Researcher: What is the starting design, and how does it sit on its target, the GrdX protein from Bacillota?

Target sequence: MKELIVTNNPLVNEKFNAVMDVEYREVDFLGILEVMRDRIHSGHKLLTHPLSSSLKPNETPYKSAILSAKSFGSVDFESLSIIESSIESTKKFQRDKKTPNWSPNCLEDFQVIDSSVIEQAVDMKKHM

Starting minibinder: SSIERTAKAYFRIIGERIEKIDAEDLKSTLEDLLKEFEKKVEESGSEDFKELVKLAREILRKLQ

The two are predicted to dock like this:
């Protein structure tokens, strides 16, 4: 069964599209958290924490998360609490500090770091 | 390897942050990243992440 990746990271889309279900959206950091929230309202559960990285949500433009493959027919309140808190934290960081104008090479590096979080999560689950 | 690629990405990001964010934001970011780098060293023994720990500590010392 293929778990769902929700991501705005083109590297994650490229790397995982053949082996997992990937919802790739060309939206900003806050936008992709809102896509994750929509999936949670549809009954999917978060399997990774969207703000687990030490990179701040006003600095990195990219975020990926893994959600459950199936909808459970009701909203998972733990997932909803996590995503709402993540959205509020992101709004606060972005109000306080603007995302720097990163070079193209630095943007690629942020993509690599975000992808590594997904890679680690996928490696941990391959025994399940 | 994926861990080497990730470490190289962090080296470049730290370099660009020095140029583009103010000292208080850089200090806060490096304090958080240092914890993550130390965890990566504990989990993997990666020499690249050991070098990232040294780098972060040196920059933090200079920002005091």
């Amino acid at each position: 069964m293929k778990e769902l990746i929700v991501t705005n990271n083109p590297l994650v889309n490229e790397k995982f599209n053949a082996v997992m279900d990937v919802e790739y959206r060309e939206v900003d950091f806050l936008g992709i958290l809102e896509v994750m929230r929509d999936r949670i309202h549809s009954g999917h559960k978060l399997l990774t924490h969207p703000l687990s990285s030490s990179l701040k949500p006003n600095e990195t433009p990219y975020k990926s998360a893994i959600l459950s493959a199936k909808s459970f027919g009701s909203v998972d309140f733990e997932s909803l609490s996590i995503i709402e808190s993540s959205i509020e934290s992101t709004k606060k960081f972005q109000r306080d500090k603007k995302t720097p104008n990163w070079s193209p090479n630095c943007l690629e590096d942020f993509q690599v770091i975000d992808s590594s979080v997904i890679e680690q999560a996928v490696d941990m689950k391959k025994h399940m | 390897s994926s861990i080497e690629r990730t470490a190289k990405a962090y080296f470049r990001i730290i370099g660009e942050r020095i140029e583009k964010i103010d000292a208080e934001d850089l200090k806060s970011t490096l304090e958080d990243l240092l914890k993550e780098f130390e965890k990566k060293v504990e989990e993997s023994g990666s020499e690249d992440f050991k070098e990232l720990v040294k780098l972060a500590r040196e920059i933090l010392r200079k920002l005091q």

Modeller: Binder helix 1 lays A9, Y10 and I13 against the target helix carrying D109, F110, V112 and I113, while binder E16 and R17 meet target W102. Helix 2 makes mostly polar contacts with target loop residues S54, K56, E59 and K97. The structures and every effect on binding are computed, reflecting a prediction model's judgement of the interface, with nothing measured.

Researcher: The first trial is L33→K, where a helix 2 leucine grazes target S54 and L55.

Modeller: This is expected to reduce affinity sharply. No reliable pose emerges, so the reason is an inference: lysine's charge may be costly in a sheltered spot.

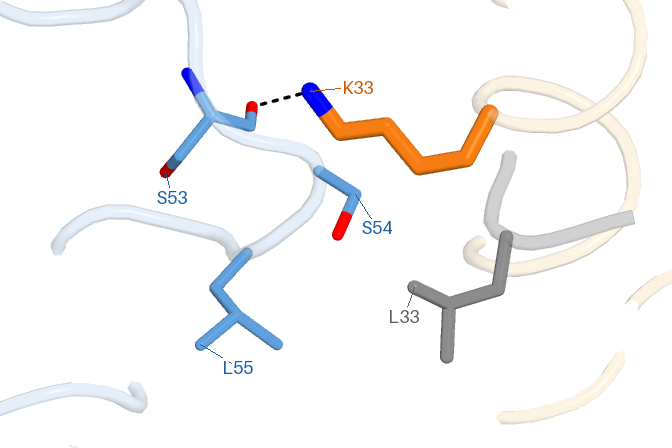
L33→K, with the old side chain gray, the new one orange, and target S53, S54 and L55 blue. The close-ups each come from a single predicted structure, whose polar contacts are dashed; a bond that most other predictions lack is treated as absent in the text.

Researcher: What about R17→I/S28→E/K40→A? R17 pairs with target E59 and rests on W102, while S28 and K40 hydrogen-bond to target K56 and Q120, respectively.

Modeller: Together they are expected to enhance affinity, and this becomes the parent sequence. I17 lies against target E59, W102 and F110, while E28 and A40 make no lasting contact. A nonpolar residue may suit those aromatic rings, though this trial isolates no substitution.

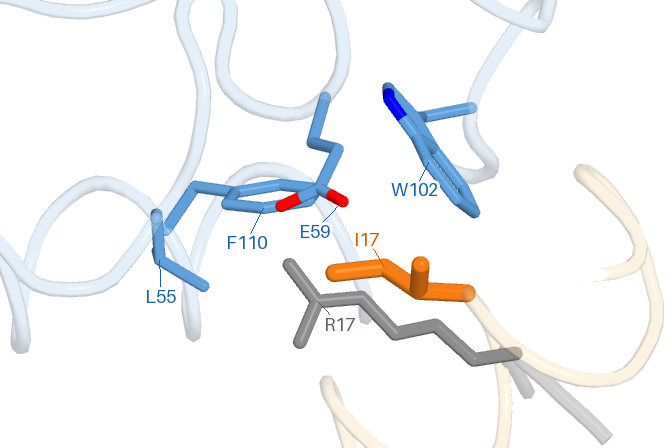
R17→I with target L55, E59, W102 and F110.

Researcher: Y10→M replaces a helix 1 tyrosine that now hydrogen-bonds to target S54 and touches L55 and I113.

Modeller: Predicted affinity hardly moves, so the parent sequence stays. Methionine keeps only target I113, suggesting the other contacts are dispensable.

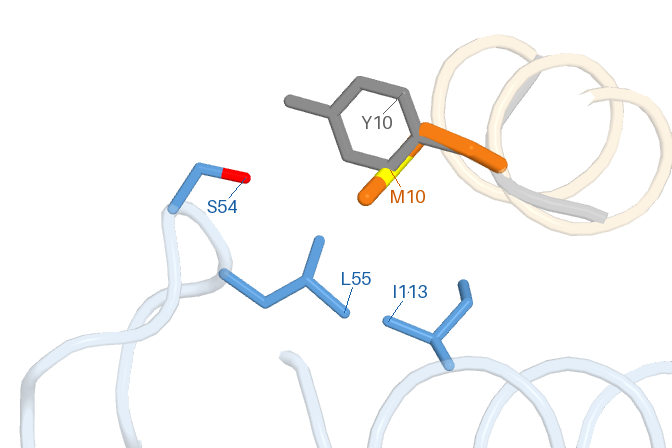
Y10→M with target S54, L55 and I113.

Researcher: And A9→R, where alanine sits against target D109 and V112?

Modeller: It is expected to reduce affinity and is dropped. Arginine forms a salt bridge with target D109, but binder R12 loses its own, and binder T6 leaves target S116. The bulk probably disturbs the helices' close fit.

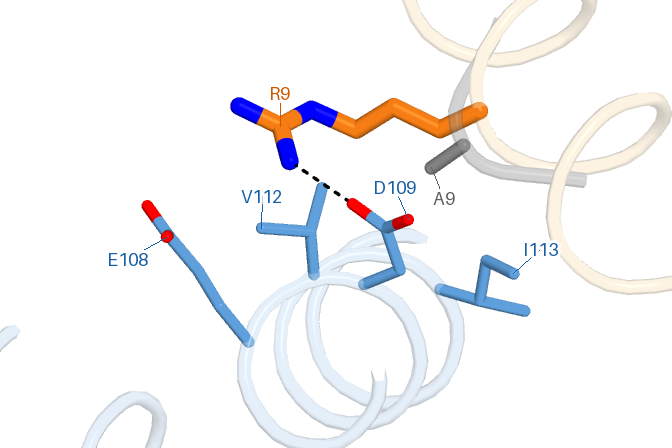
A9→R with target D109, V112 and I113.

Researcher: D25→K changes a helix 2 aspartate that only brushes target K56 in this parent sequence.

Modeller: A large reduction in affinity is expected, so aspartate stays. The binder cannot be placed with confidence; repulsion from target K56 or K97 is one possible cause.

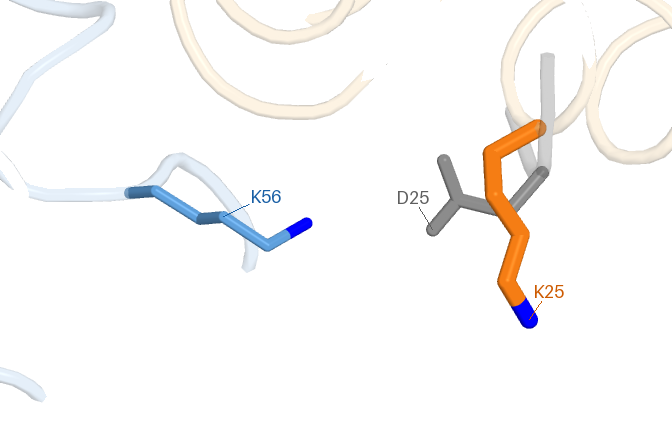
D25→K laid onto the parent pose, with target K56.

Researcher: What does E16→Y do? The glutamate lies against target W102 and C106.

Modeller: Affinity is expected to stay similar, and it is not kept. Tyrosine retains both contacts and hydrogen-bonds to target D109, but binder Y10 and I13 lose some packing, perhaps cancelling the gain.

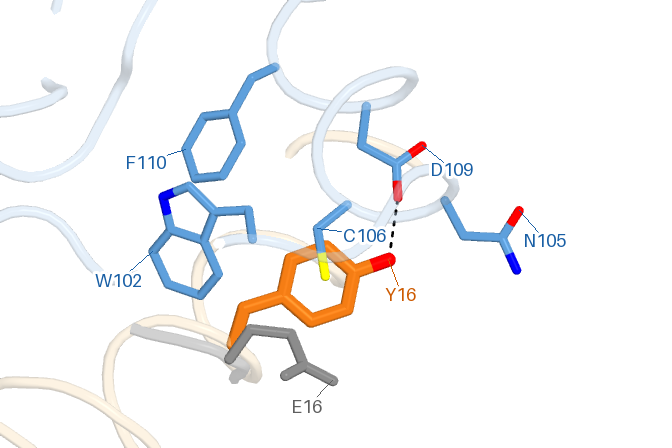
E16→Y with target W102, C106 and D109.

Researcher: Next is T6→I/A9→R/I17→N. On the target, T6 touches S116, A9 touches D109 and V112, and I17 touches E59, W102 and F110.

Modeller: The set is expected to reduce affinity and is discarded. The pose shifts: I6 adds target I113 and V117, R9 pairs with target D109, and N17 keeps only target W102. A9→R was unfavorable alone and may contribute here.

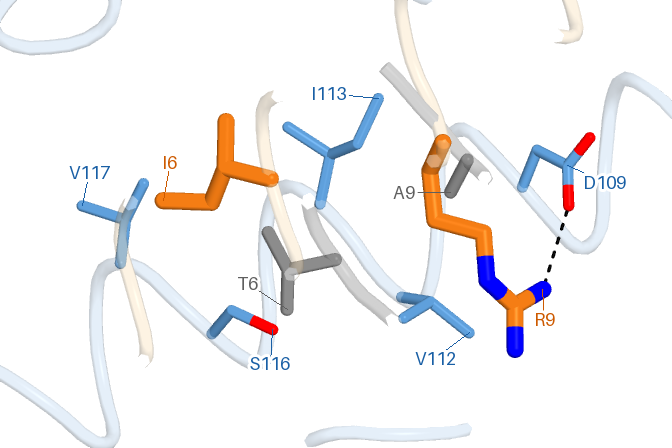
A9→R and T6→I with target D109, V112, I113, S116 and V117.

Researcher: G45→D alters a binder loop residue with no stable target contact.

Modeller: No real change in affinity is expected, and glycine stays. Aspartate finds no partner either, presumably being too far away.

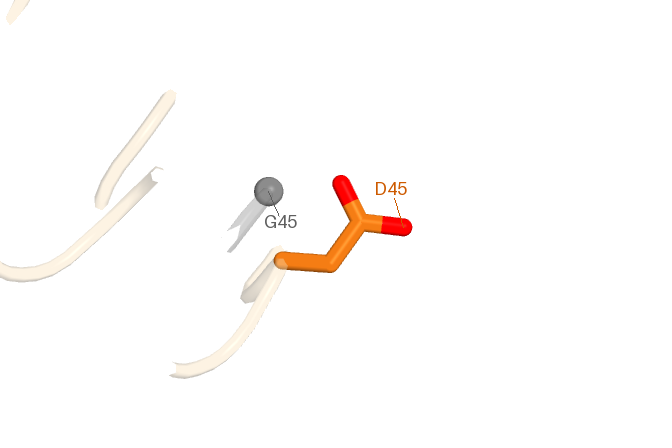
G45→D, with no target residue close enough to draw.

Researcher: How about I13→R? That isoleucine nestles among target L55, C106, D109, F110 and I113.

Modeller: Reduced affinity is predicted, so the parent sequence stands. The pose shifts, and arginine keeps those neighbors except L55. This largely nonpolar patch probably accommodates a charge poorly.

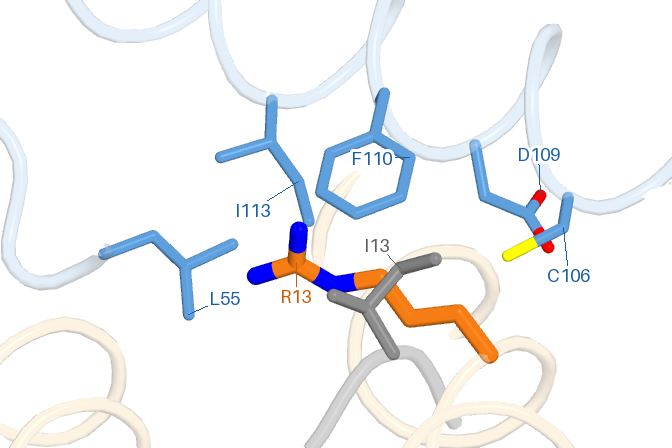
I13→R with target L55, C106, D109, F110 and I113.

Researcher: E28→S restores the original helix 2 serine, replacing a glutamate with no steady partner.

Modeller: This is expected to enhance affinity greatly and becomes the parent sequence. S28 hydrogen-bonds to target K56, and binder S2 and E16 regain hydrogen bonds to target E119 and the S103 backbone. Serine may let the whole binder seat better. The earlier triple's benefit therefore probably came from R17→I, K40→A or both.

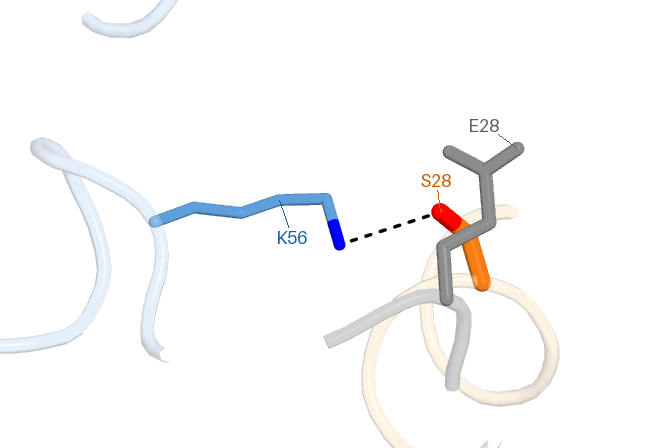
E28→S with target K56, the old binder laid onto the new pose.

Researcher: Then D32→N? The aspartate touches target S54, shares a backbone hydrogen bond with it, and forms a salt bridge with target K56.

Modeller: Expected affinity is about level, and the substitution is not adopted. Asparagine keeps only the S54 packing, so those polar links seem to add little.

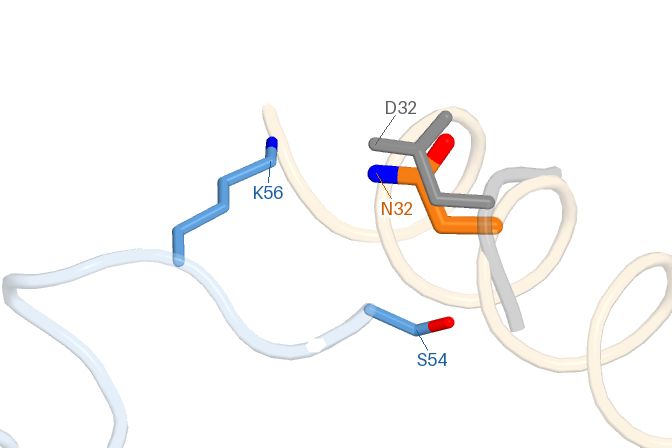
D32→N with target S54 and K56.

Researcher: Consider R5→H/D25→Y/L33→K. R5 touches target V112 and pairs with E119, near target K15. D25 pairs with target K97, and L33 rests on target S54 and L55.

Modeller: These are expected to reduce affinity severely, and none is kept. H5 retains only target V112, Y25 turns to target K56 and E59, and K33 has no stable contact. Given its effect alone, L33→K could explain much of this.

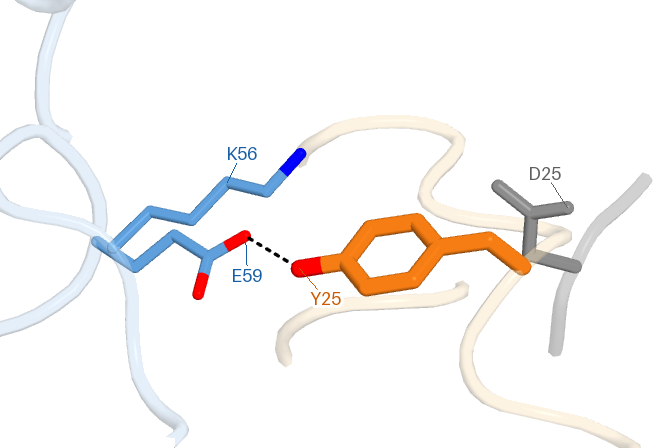
D25→Y with target K56 and E59, the old binder laid onto the new pose.

Researcher: And S2→N/A9→R/D32→N? S2 hydrogen-bonds to target E119, A9 meets target D109, V112 and I113, and D32 engages target S54 and K56.

Modeller: The prediction is greatly reduced affinity, leaving the parent sequence in place. N2 loses its partner, R9 pairs with target D109 but leaves I113, and N32 merely skims target K56. Crowding at position 9 may compound the lost polar contacts.

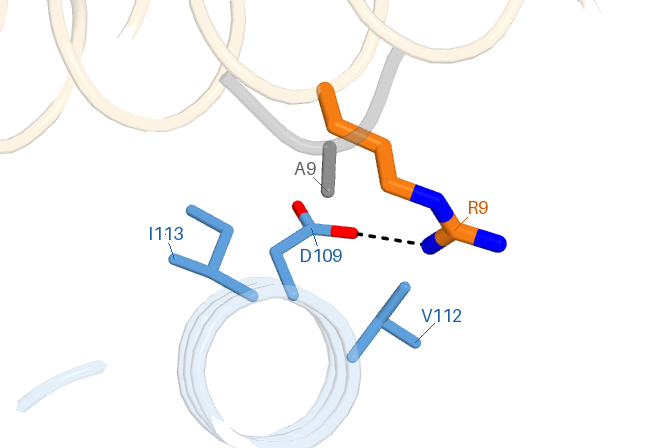
A9→R with target D109, V112 and I113.

Researcher: E16→K replaces a glutamate that now hydrogen-bonds to target S103 and its backbone, besides touching W102 and C106.

Modeller: That is expected to reduce affinity strongly, so glutamate stays. Lysine keeps the packing but loses the S103 bonds, and binder K20 lets go of target N101. Tyrosine was tolerated without those bonds in an earlier parent sequence, so the positive charge may be part of the problem.

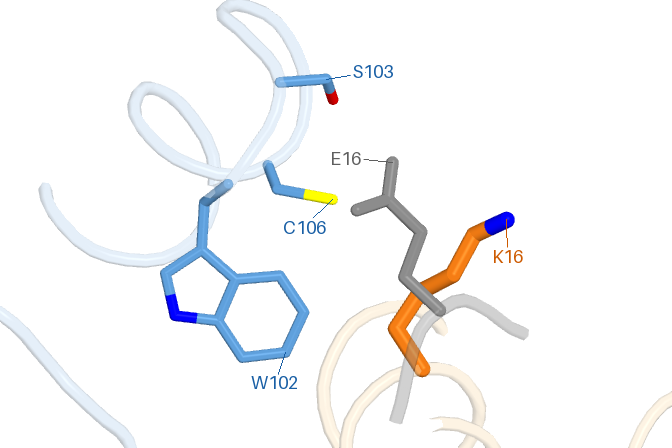
E16→K with target W102, S103 and C106.

Researcher: What of I17→M, where isoleucine currently touches just target W102?

Modeller: Enhanced affinity is expected, making this the parent sequence. Methionine also rests on W102, and binder D22 gains a salt bridge with target K97. A flexible side chain may fit the ring better, though the contacts do not settle it.

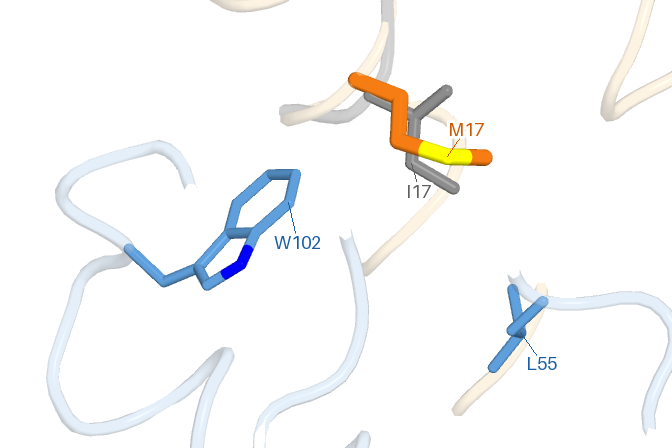
I17→M with target L55 and W102.

Researcher: D25→I changes the aspartate that lies against target K97 and pairs with its charge.

Modeller: Affinity is predicted to hold steady, and the parent sequence is retained. Isoleucine touches K97 without the salt bridge, while binder I21 gains target E59 and W102. A negative charge seems optional here.

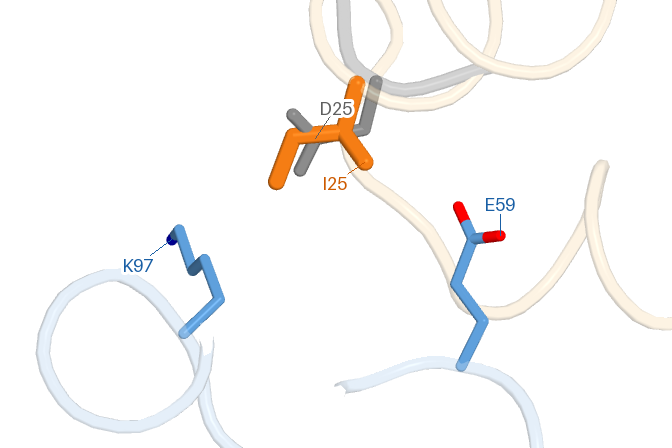
D25→I with target E59 and K97.

Researcher: How does A9→I/T29→S/E36→D fare? A9 contacts target D109, V112 and I113, T29 touches and hydrogen-bonds to target E59, and E36 hydrogen-bonds to target S54.

Modeller: The combination is expected to reduce affinity and is set aside. All three keep their partners, though S29 loses its packing, while binder S2, R5 and T6 lose contacts. A larger residue 9 may lift that end of helix 1, but its effect is not isolated.

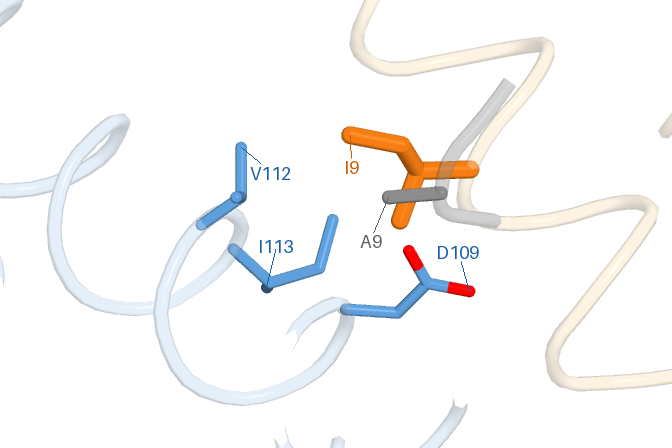
A9→I with target D109, V112 and I113.

Researcher: And M17→E/D22→A/L33→V? M17 rests on target W102, loop residue D22 pairs with target K97, and L33 meets target S54 and L55.

Modeller: A steep reduction in affinity is expected, and none carries forward. There is no trustworthy pose to explain it, though placing a charge by W102, removing a salt bridge and shortening the leucine could each contribute.

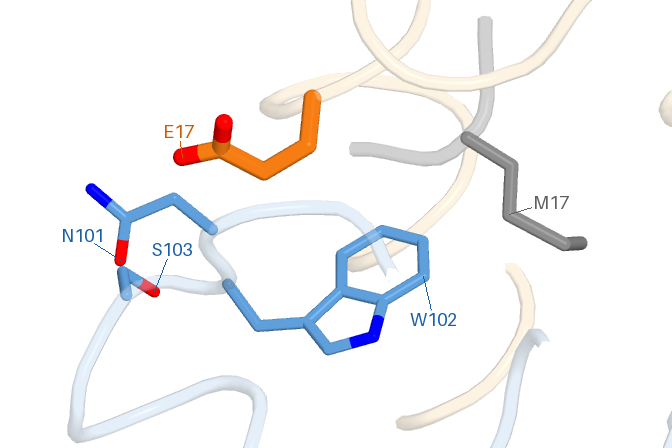
M17→E laid onto the parent pose, with target N101, W102 and S103.

Researcher: Which design is best overall?

Modeller: The one carrying R17→M/K40→A relative to the start. Its interface is confidently modelled, and its predicted affinity is greatly enhanced.

Final sequence: SSIERTAKAYFRIIGEMIEKIDAEDLKSTLEDLLKEFEKAVEESGSEDFKELVKLAREILRKLQ

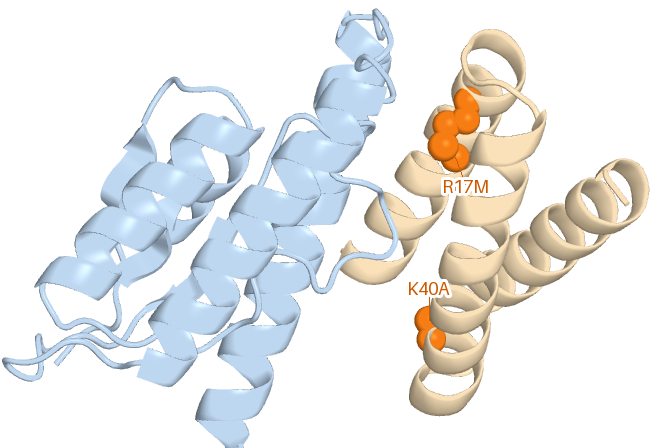
The final complex, with the target pale blue, the binder pale orange, and side chains differing from the start as orange spheres.

Researcher: So what does this target want from a binder?

Modeller: The predictions favor a closely fitted helix 1: small alanine at 9 against target D109, V112 and I113, nonpolar isoleucine at 13 against target F110 and its neighbors, and methionine at 17 on target W102. Glutamate at 16 supplies hydrogen bonds to target S103, although tyrosine was tolerated.

On helix 2, they favor leucine at 33 beside target S54 and L55, and serine over glutamate at 28, even though the serine's bond to target K56 is not among the final contacts. Binder positions 10, 25, 32 and 45 allow some variation. The predictions argue against arginine at 9 or 13, probably other bulky residues at 9, and lysine at 16, 25 or 33.